# A nanobody against a putative phage head-tail adaptor

The target, a putative phage head-tail adaptor: MADNRSAGSLYYKVALYKREMVSDGMGNEVGQWVEQFQTRAEFIHLRGGESVLAARLQGKHTQVIRVRNSSNTRLISTDWMLRDVRTGKSFNIRDIEHEVNRQFISLTCESGVATG

The starting nanobody: QVQLVESGGGLVQAGGSLRLSCAASGFTLSFASSYWYRQAPGKEREWVAAISPGNGNTRYADSVKGRFTISRDNAKNTVYLQMNSLKPEDTAVYYCNVLLFQSRSGHSDYWGQGTQVTVSA

Computed backbone of the complex, before any changes:
Amino acid sequence: MADNRSAGSLYYKVALYKREMVSDGMGNEVGQWVEQFQTRAEFIHLRGGESVLAARLQGKHTQVIRVRNSSNTRLISTDWMLRDVRTGKSFNIRDIEHEVNRQFISLTCESGVATG
Amino acid sequence: QVQLVESGGGLVQAGGSLRLSCAASGFTLSFASSYWYRQAPGKEREWVAAISPGNGNTRYADSVKGRFTISRDNAKNTVYLQMNSLKPEDTAVYYCNVLLFQSRSGHSDYWGQGTQVTVSA
Repeated sequence: MADNRSAGSLYYKVALYKREMVSDGMGNEVGQWVEQFQTRAEFIHLRGGESVLAARLQGKHTQVIRVRNSSNTRLISTDWMLRDVRTGKSFNIRDIEHEVNRQFISLTCESGVATG
Repeated sequence: QVQLVESGGGLVQAGGSLRLSCAASGFTLSFASSYWYRQAPGKEREWVAAISPGNGNTRYADSVKGRFTISRDNAKNTVYLQMNSLKPEDTAVYYCNVLLFQSRSGHSDYWGQGTQVTVSA
């Protein structure tokens, strides 16, 4: 059996999107989210830190999402976004941490209502 | 102002067909990733189909593959879901969803209000 963090803990499926500027054919450039790849992920439950509480008071929801370290996931940057394929819930990627053992990458993500 | 207006839902007998429409305004649909989702009573919302920006590559959930077709008409700024060989288990509220770039580091999910599809035995 592989290590205890392989298939059993990575049962969510997520899509990763890069921000790209493309021509609209009329002389303008527009942004779009372009799906780069899909991968399995672990959604890690966060408990009661001050930063988590502050984000919730602002209507934000912080989610740590863990993916396997691969040639695809090493391309993720903080100006990408991530989407849970099953539910359609979208997350901004705010921080990227390569774990010490180099098998996983942890993404600190946010979702929620933008404040006006 | 971004708007998504769904239409085409209704009551249909099993084996029948229905075409859903999602008319978009306030942005150019061909530059957004577009999706259909559905939610049956008492169940979580589930993904049905997707169409990519630009080239229009399509993807489908296994439960609808071969029966449903997502398409986009760029001139009408509308995405469609053609549903054939309908089954009672396809009964749900169907939602149009787009993923739209909004800011340098942000994104926007836009959802329609949903259209009811009811498939009788």

The site lies mainly on the target's strands and nearby loops. Binder L99 and F101, in CDR3, rest against target W33 and its neighbours, while F31, in CDR1, covers target V22, D24 and V30. Binder E44, R59 and D109 form salt bridges with target R86, E35 and R83, respectively. Residues are numbered sequentially along each chain, not by an antibody scheme.

All structures and outcomes here are predictions, and none rests on a binding measurement. Each round mutates the baseline, the best design so far, and is compared with it.

## The CDR loops along the target's strands

Round 1 introduces L99G/S105T/G106I, and the binder is predicted to hold the target far more loosely than the starting design does. Binder L99 lies against target Y17, W33 and M81, whereas S105 and G106 only graze the target. The variant has no reliable pose, so its contacts are unknown. Glycine in place of leucine plausibly leaves a hydrophobic patch uncovered, though isoleucine at 106 could also strain the loop.

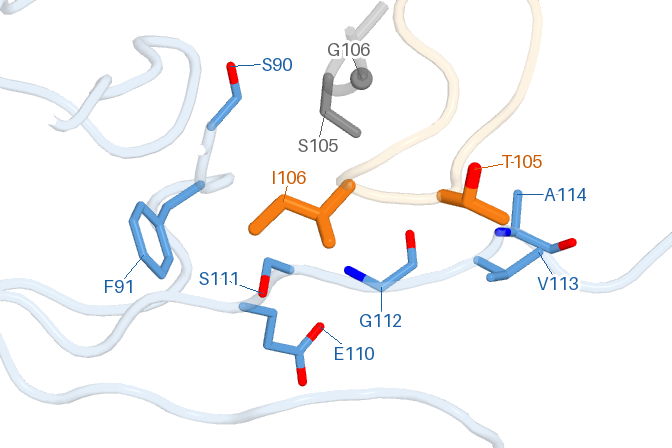
G106I and S105T laid onto the earlier pose near target S90, F91 and A114, with old side chains gray, new ones orange and target residues blue. Throughout, dashed lines are the polar contacts of just the one model drawn; the text follows the consensus of the predictions, so the two can differ.

Round 2 tests P53A, which the prediction places above the baseline. Alanine keeps proline's packing against target Q32, and elsewhere binder Y37 gains a hydrogen bond to target R83. Removing the proline ring may let CDR2 settle more comfortably, although the local contacts do not explain the gain. P53A is carried forward.

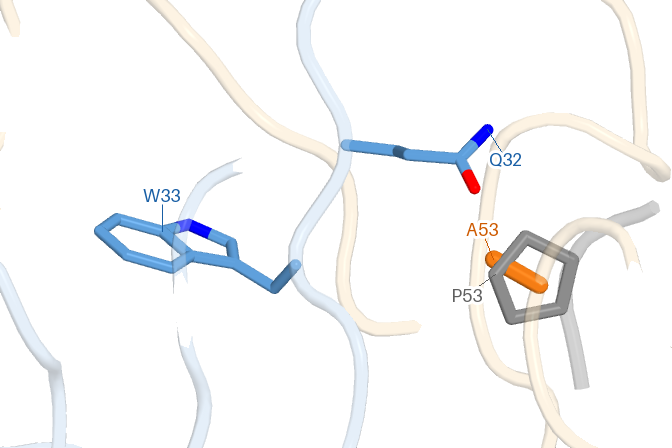
P53A beside target Q32 and W33.

In round 3, Y35E/L99S/D109Y confers greatly diminished predicted binding. No dependable pose emerges. The mutations remove binder Y35, which hydrogen-bonds to target Y17 and packs on R83, the leucine over the hydrophobic patch, and the aspartate paired with target R83 and S90. Any of these losses could contribute.

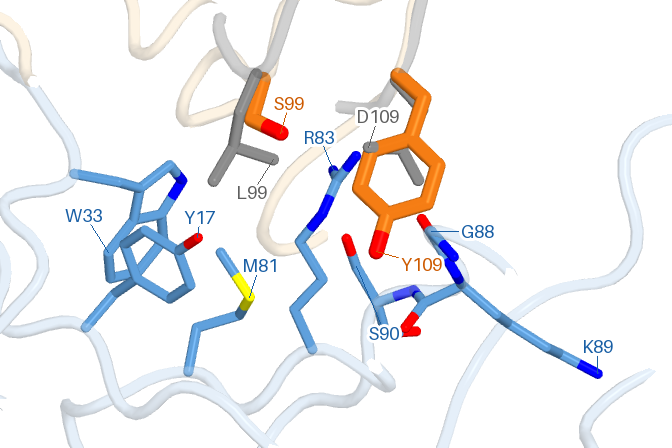
D109Y and L99S laid onto the earlier pose near target W33, M81, R83 and S90.

After L29V/S33V/A53G in round 4, the modelled binder grips more loosely than the baseline. Position 29 makes no lasting contact in either form. Binder position 33 trades a hydrogen bond to the backbone of target W33 for packing on target Y17, and G53 barely reaches target Q32. The missing methyl group at 53 is one plausible cost, but it is not tested alone.

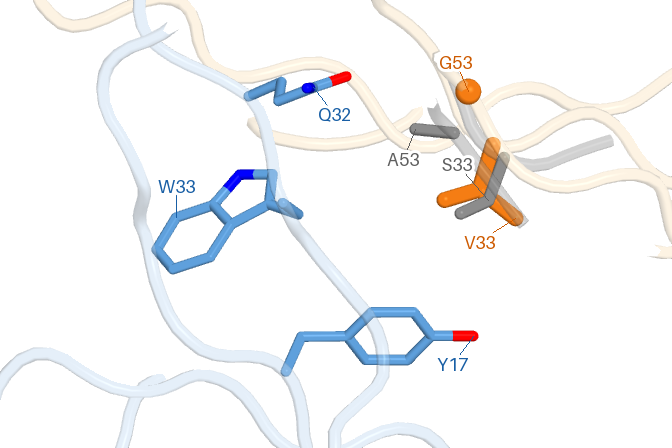
S33V and A53G near target Y17, Q32 and W33.

Round 5 brings F31Y/F101L/H107F, computed to be level with the baseline. Binder Y31 keeps target D24 and V30 but loses V22, and L101 covers the same target residues as phenylalanine: R19, G31, Q32 and W33. Binder H107, which in this baseline rests on target A114, gives way to a phenylalanine on target S90, F91 and N92. Binder W47 gains a backbone hydrogen bond with target R86, while Y37 loses its bonds to target R83 and V85. Gains and losses may cancel, and the baseline stands.

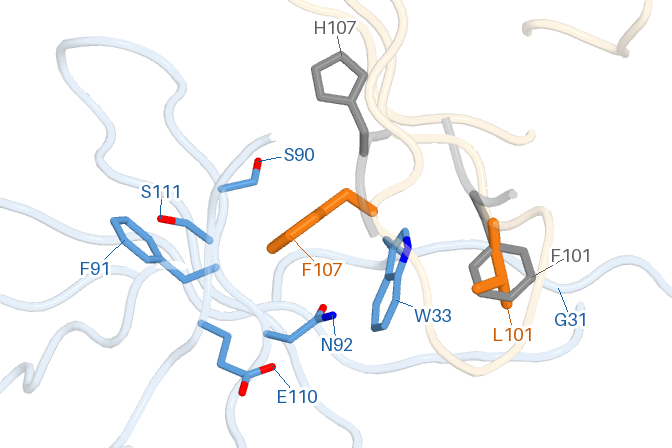
F101L and H107F near target G31, W33, S90, F91 and N92.

In round 6, F31L/R59Q/L99V sharply reduces predicted binding. The model cannot place this variant with confidence. Binder position 31 loses its ring, and glutamine at 59 lacks the charge for a salt bridge with target E35. Valine at 99 is still hydrophobic, but it is shorter than leucine and may not span target Y17, W33 and M81.

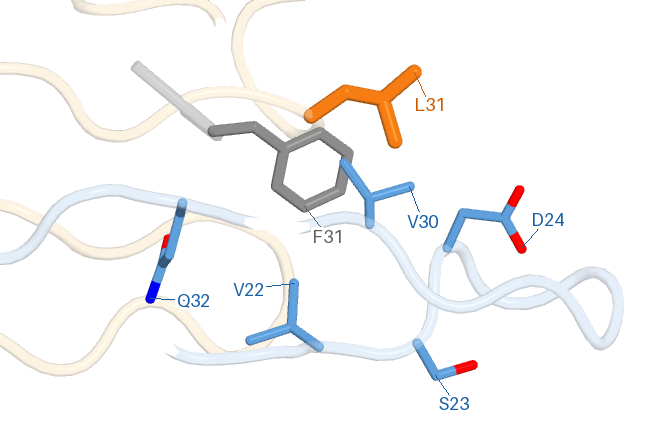
F31L near target V22, D24, V30 and Q32.

## CDR3 and the surface around target W33

With S108T in round 7, the binder is expected to hold on more loosely than the baseline. Serine only brushes target W33, and threonine packs against it, but binder Y37 loses its hydrogen bond to target R83. The added methyl group may shift the binder slightly. A new local contact need not improve the interface as a whole.

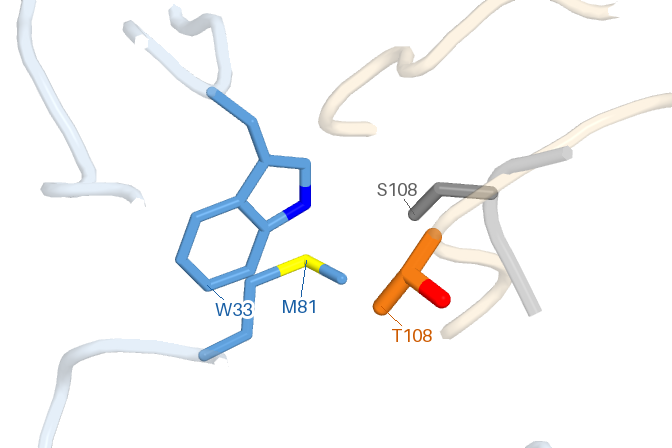
S108T beside target W33 and M81.

Round 8 combines Y35E/F101Y/D109G, which the prediction puts far below the baseline. There is no trustworthy pose to inspect. As in round 3, binder positions 35 and 109 change together, removing both a ring and a salt bridge from target R83. Glutamate at 35 could in principle pair with that arginine, but it rescues neither variant. The effect of the new hydroxyl at 101 cannot be separated out.

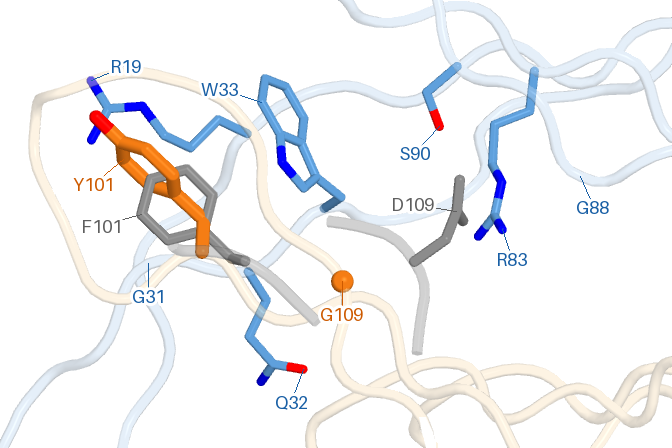
F101Y and D109G laid onto the earlier pose near target R19, W33, R83 and S90.

In round 9, F31L/F101A leaves predicted binding essentially unchanged. Binder L31 keeps target D24, gives up V22 and V30, and makes a backbone hydrogen bond to target Q32. Even alanine at 101 touches target R19, G31, Q32 and W33, so that position seems not to need a ring. Binder H107 gains packing on target W33 and M81, and W47 bonds to the target R86 backbone, while Y37 loses its bond to target V85. The baseline stays. Since F31L is tolerated here, R59Q and L99V become the likelier liabilities in round 6.

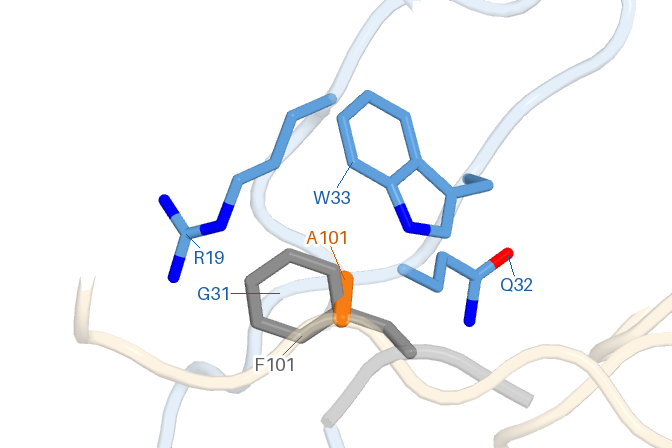
F101A near target R19, G31, Q32 and W33.

After S33V/H107F in round 10, the modelled binder holds the target more tightly than the baseline does. Binder V33 replaces serine's hydrogen bond to the target W33 backbone with packing on that residue. F107 leaves histidine's contact with target A114 and lies across target M81, S90, F91 and N92, a partly hydrophobic surface suited to a nonpolar ring. The backbones of binder S105 and G106 gain hydrogen bonds to target N92 and W33, respectively, although D109 loses its bond to target S90.

Both mutations are carried forward. Each has appeared before in a variant that did not improve, so their value seems to depend on the accompanying changes.

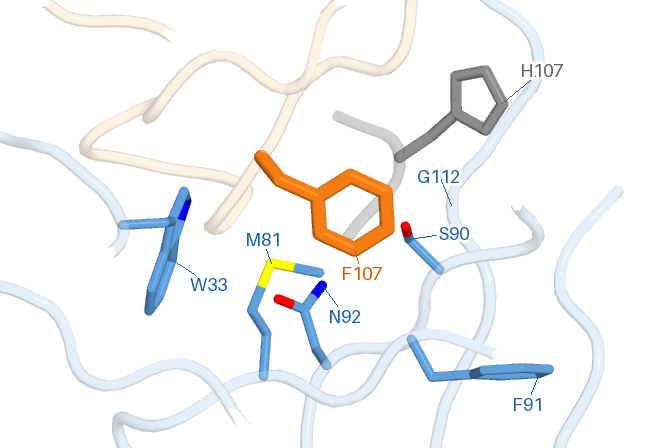
H107F, with the old binder laid onto the new pose, near target W33, M81, S90, F91 and N92.

## The rim and the centre of the interface

Round 11 introduces S30R/F31Y/N55T, computed to lie above the baseline. Binder R30 grazes target Q32 just as serine does, and position 55 stays clear of the target. Y31 packs on target V22 and V30 but not D24. Elsewhere, binder R59 gains packing on target Q38, and W111 loses contact with target G88. These small shifts offer no clear explanation, and all three mutations enter the baseline together.

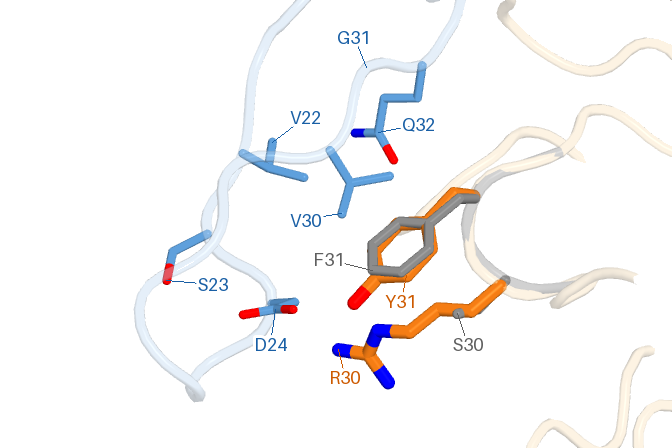
F31Y and S30R near target V22, D24, V30 and Q32.

In round 12, R59H/L99F/F107Y confers much weaker predicted binding. No convincing pose is found. Histidine is shorter than arginine and mostly uncharged, making it a poor partner for target E35. Binder positions 99 and 107 both contact target M81, so enlarging them together may crowd that surface.

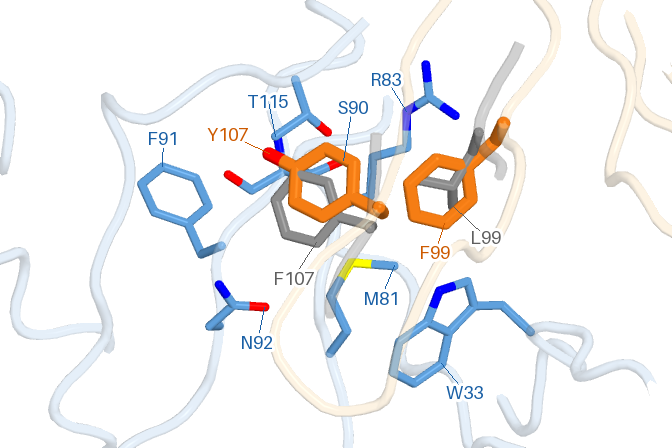
F107Y and L99F near target W33, M81, S90, F91 and N92.

With Y35G/F107R/Y110R in round 13, the binder is expected to hold on far more loosely than the baseline. Its placement is again uncertain. Binder Y110 has no steady contact to lose, but Y35 packs on target R83 and hydrogen-bonds to it and to Y17, and F107 covers the surface around target M81. Removing both rings probably costs packing, and the added positive charge may be unwelcome near target R83.

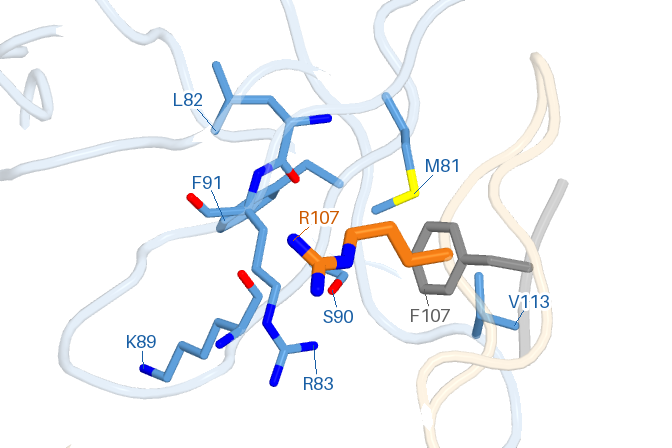
F107R laid onto the earlier pose near target M81, R83, S90 and F91.

Round 14 tests Y31R/F101W, which the prediction places well below the baseline, by a large margin. The variant yields no reliable pose. Arginine at binder position 31 puts a charge where a ring covers target V22 and V30. Tryptophan may be too large for position 101, where leucine and alanine are accommodated. Either mutation could be responsible.

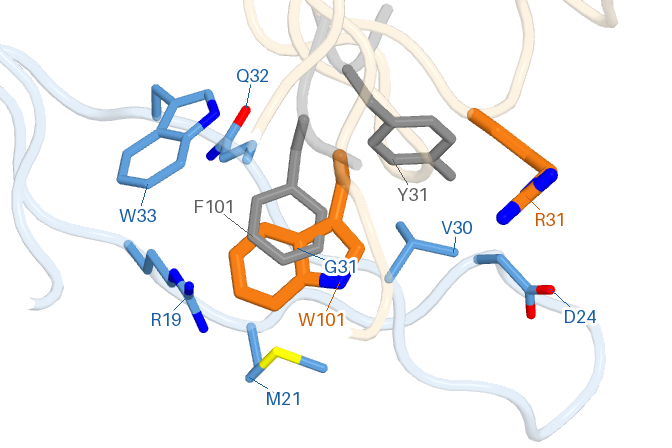
F101W and Y31R near target R19, V30, Q32 and W33.

In round 15, L99F/F107H/D109S greatly diminishes predicted binding. Here the contacts can be examined. Binder F99 touches target Y17 as well as W33 and M81, but H107 abandons the surface from target M81 to N92 and only skims T115. S109 loses the salt bridge to target R83, and R59 loses its packing on target Q38. One reading is that the larger residue at 99 and the more polar ring at 107 together unseat CDR3.

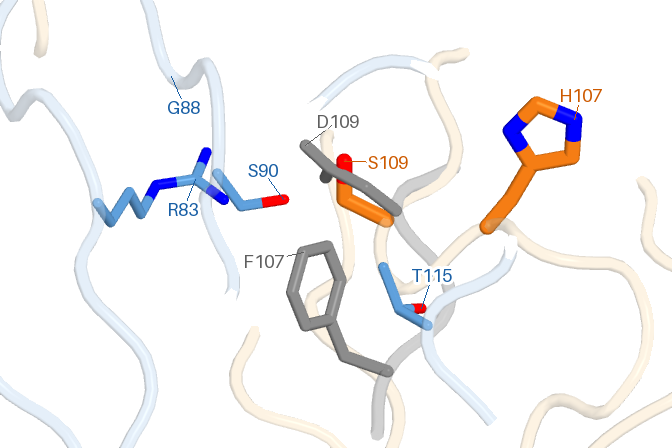
F107H and D109S, with the old binder laid onto the new pose, near target R83, S90 and T115.

## Around target E35 and R83

After R59Y/D109E in round 16, the modelled binder grips more loosely than the baseline. Binder E109 keeps the salt bridge with target R83 and adds a hydrogen bond to target S90. Y59, however, makes no lasting contact, whereas arginine packs on target E35 and Q38 and pairs with the charge of E35. The contacts point to position 59 as the likelier cost.

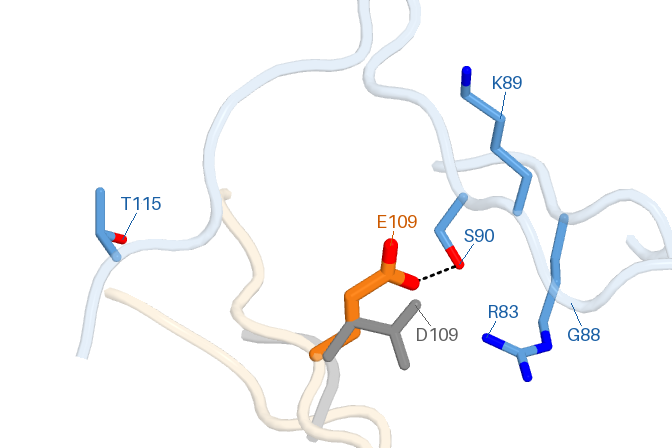
D109E near target R83, G88 and S90.

Round 17 tests R59Y alone, and it is computed to fall below the baseline. Tyrosine again leaves target E35 and Q38 without a steady partner at this position. This mutation is therefore enough to account for the direction of round 16. Arginine's reach and positive charge appear well matched to the target's glutamate.

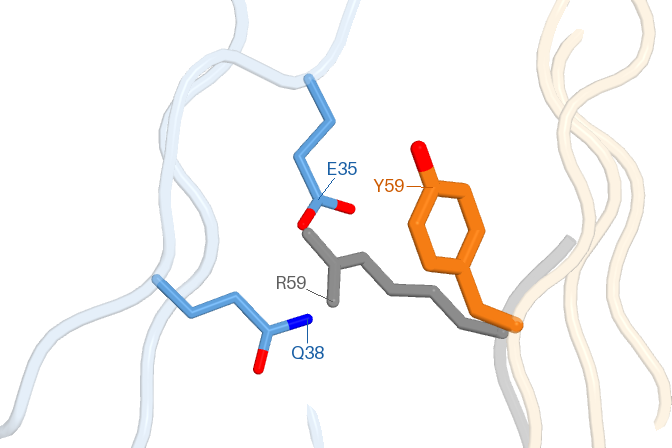
R59Y beside target E35 and Q38.

In round 18, L99Y/F101E/F107Q severely reduces predicted binding. The model finds no pose it can support. Three hydrophobic binder side chains around target W33 and M81 become polar or charged at once. Burying such groups costs their interactions with water, and the possibility of E101 pairing with target R19 evidently does not compensate.

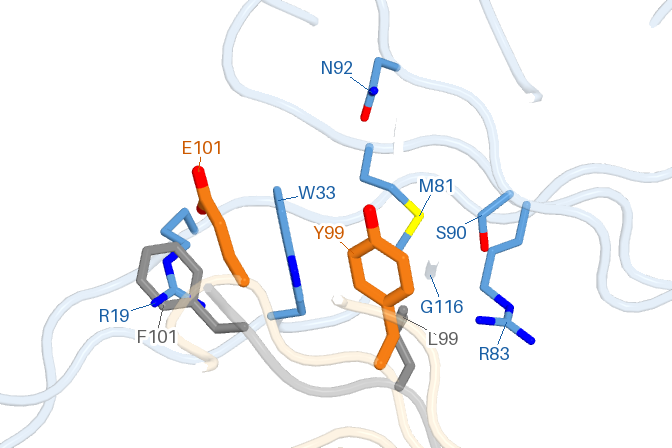
F101E and L99Y near target R19, W33, M81 and R83.

With Y35F/G54S/D109S in round 19, the binder is predicted to hold the target more tightly than the baseline does. Binder F35 gives up tyrosine's hydrogen bonds to target Y17 and R83 but still packs on R83. S54 hydrogen-bonds to target Q32, which glycine hardly touches. S109 loses the salt bridge with target R83, and R59 loses its packing on target Q38.

All three mutations are kept, and none can be credited alone. The hydroxyl at 35 and the charge at 109 are dispensable in this combination, perhaps because binder Y37 and N97 still hydrogen-bond to target R83. This also makes D109S an unlikely sole cause of the loss in round 15.

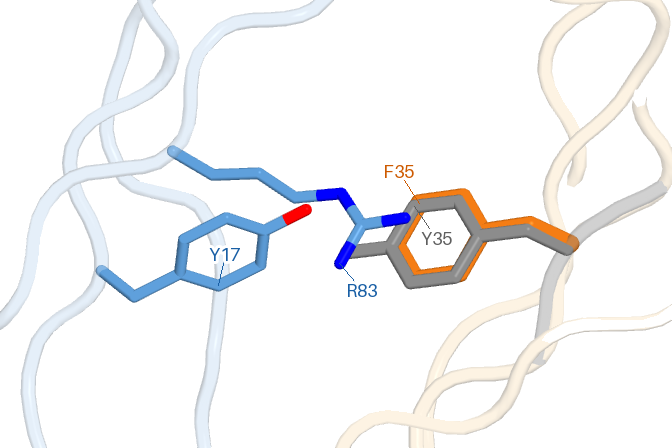
Y35F beside target Y17 and R83.

## What the target asks of a binder

The best design carries S30R/F31Y/S33V/Y35F/P53A/G54S/N55T/H107F/D109S. It has a confidently modelled interface and is predicted to bind far better than the starting nanobody.

Its sequence is: QVQLVESGGGLVQAGGSLRLSCAASGFTLRYAVSFWYRQAPGKEREWVAAISASTGNTRYADSVKGRFTISRDNAKNTVYLQMNSLKPEDTAVYYCNVLLFQSRSGFSSYWGQGTQVTVSA

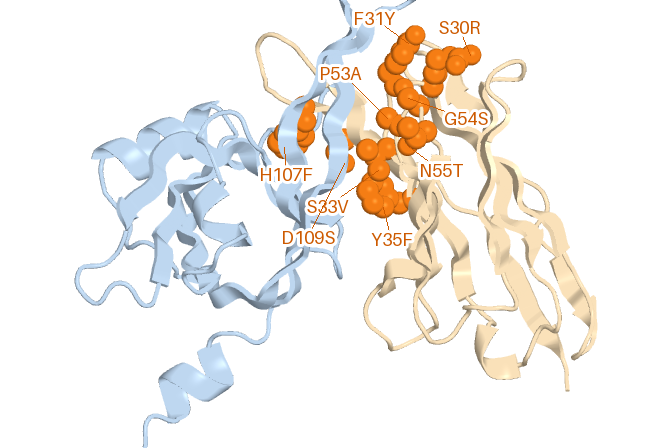
The final complex, with the target pale blue, the binder pale orange and side chains that differ from the start as orange spheres.

The predictions favor a closely fitted hydrophobic centre: binder L99 on target Y17, W33 and M81, with V33 nearby and F107 extending across target S90, F91 and N92. Every variant that replaces L99 fares far worse, although each also carries other mutations. Binder F101 can shrink to leucine or alanine in the combinations tried, whereas larger or charged residues there appear only in much poorer variants.

Around this centre, the models favor a ring at binder position 35 against target R83, an uncharged residue such as Y31 over target V22 and V30, and small A53 and S54 beside target Q32. They also favor binder R59 opposite target E35, while the salt bridge from 109 is optional. The framework contacts of binder Y37, E44 and R45 with target V85 to G88 persist in the best design, though these positions are never varied.

On this computed evidence, the changes to avoid are resizing L99, putting polar or charged groups into the hydrophobic centre, removing the ring at 35, replacing R59, and introducing threonine at 108.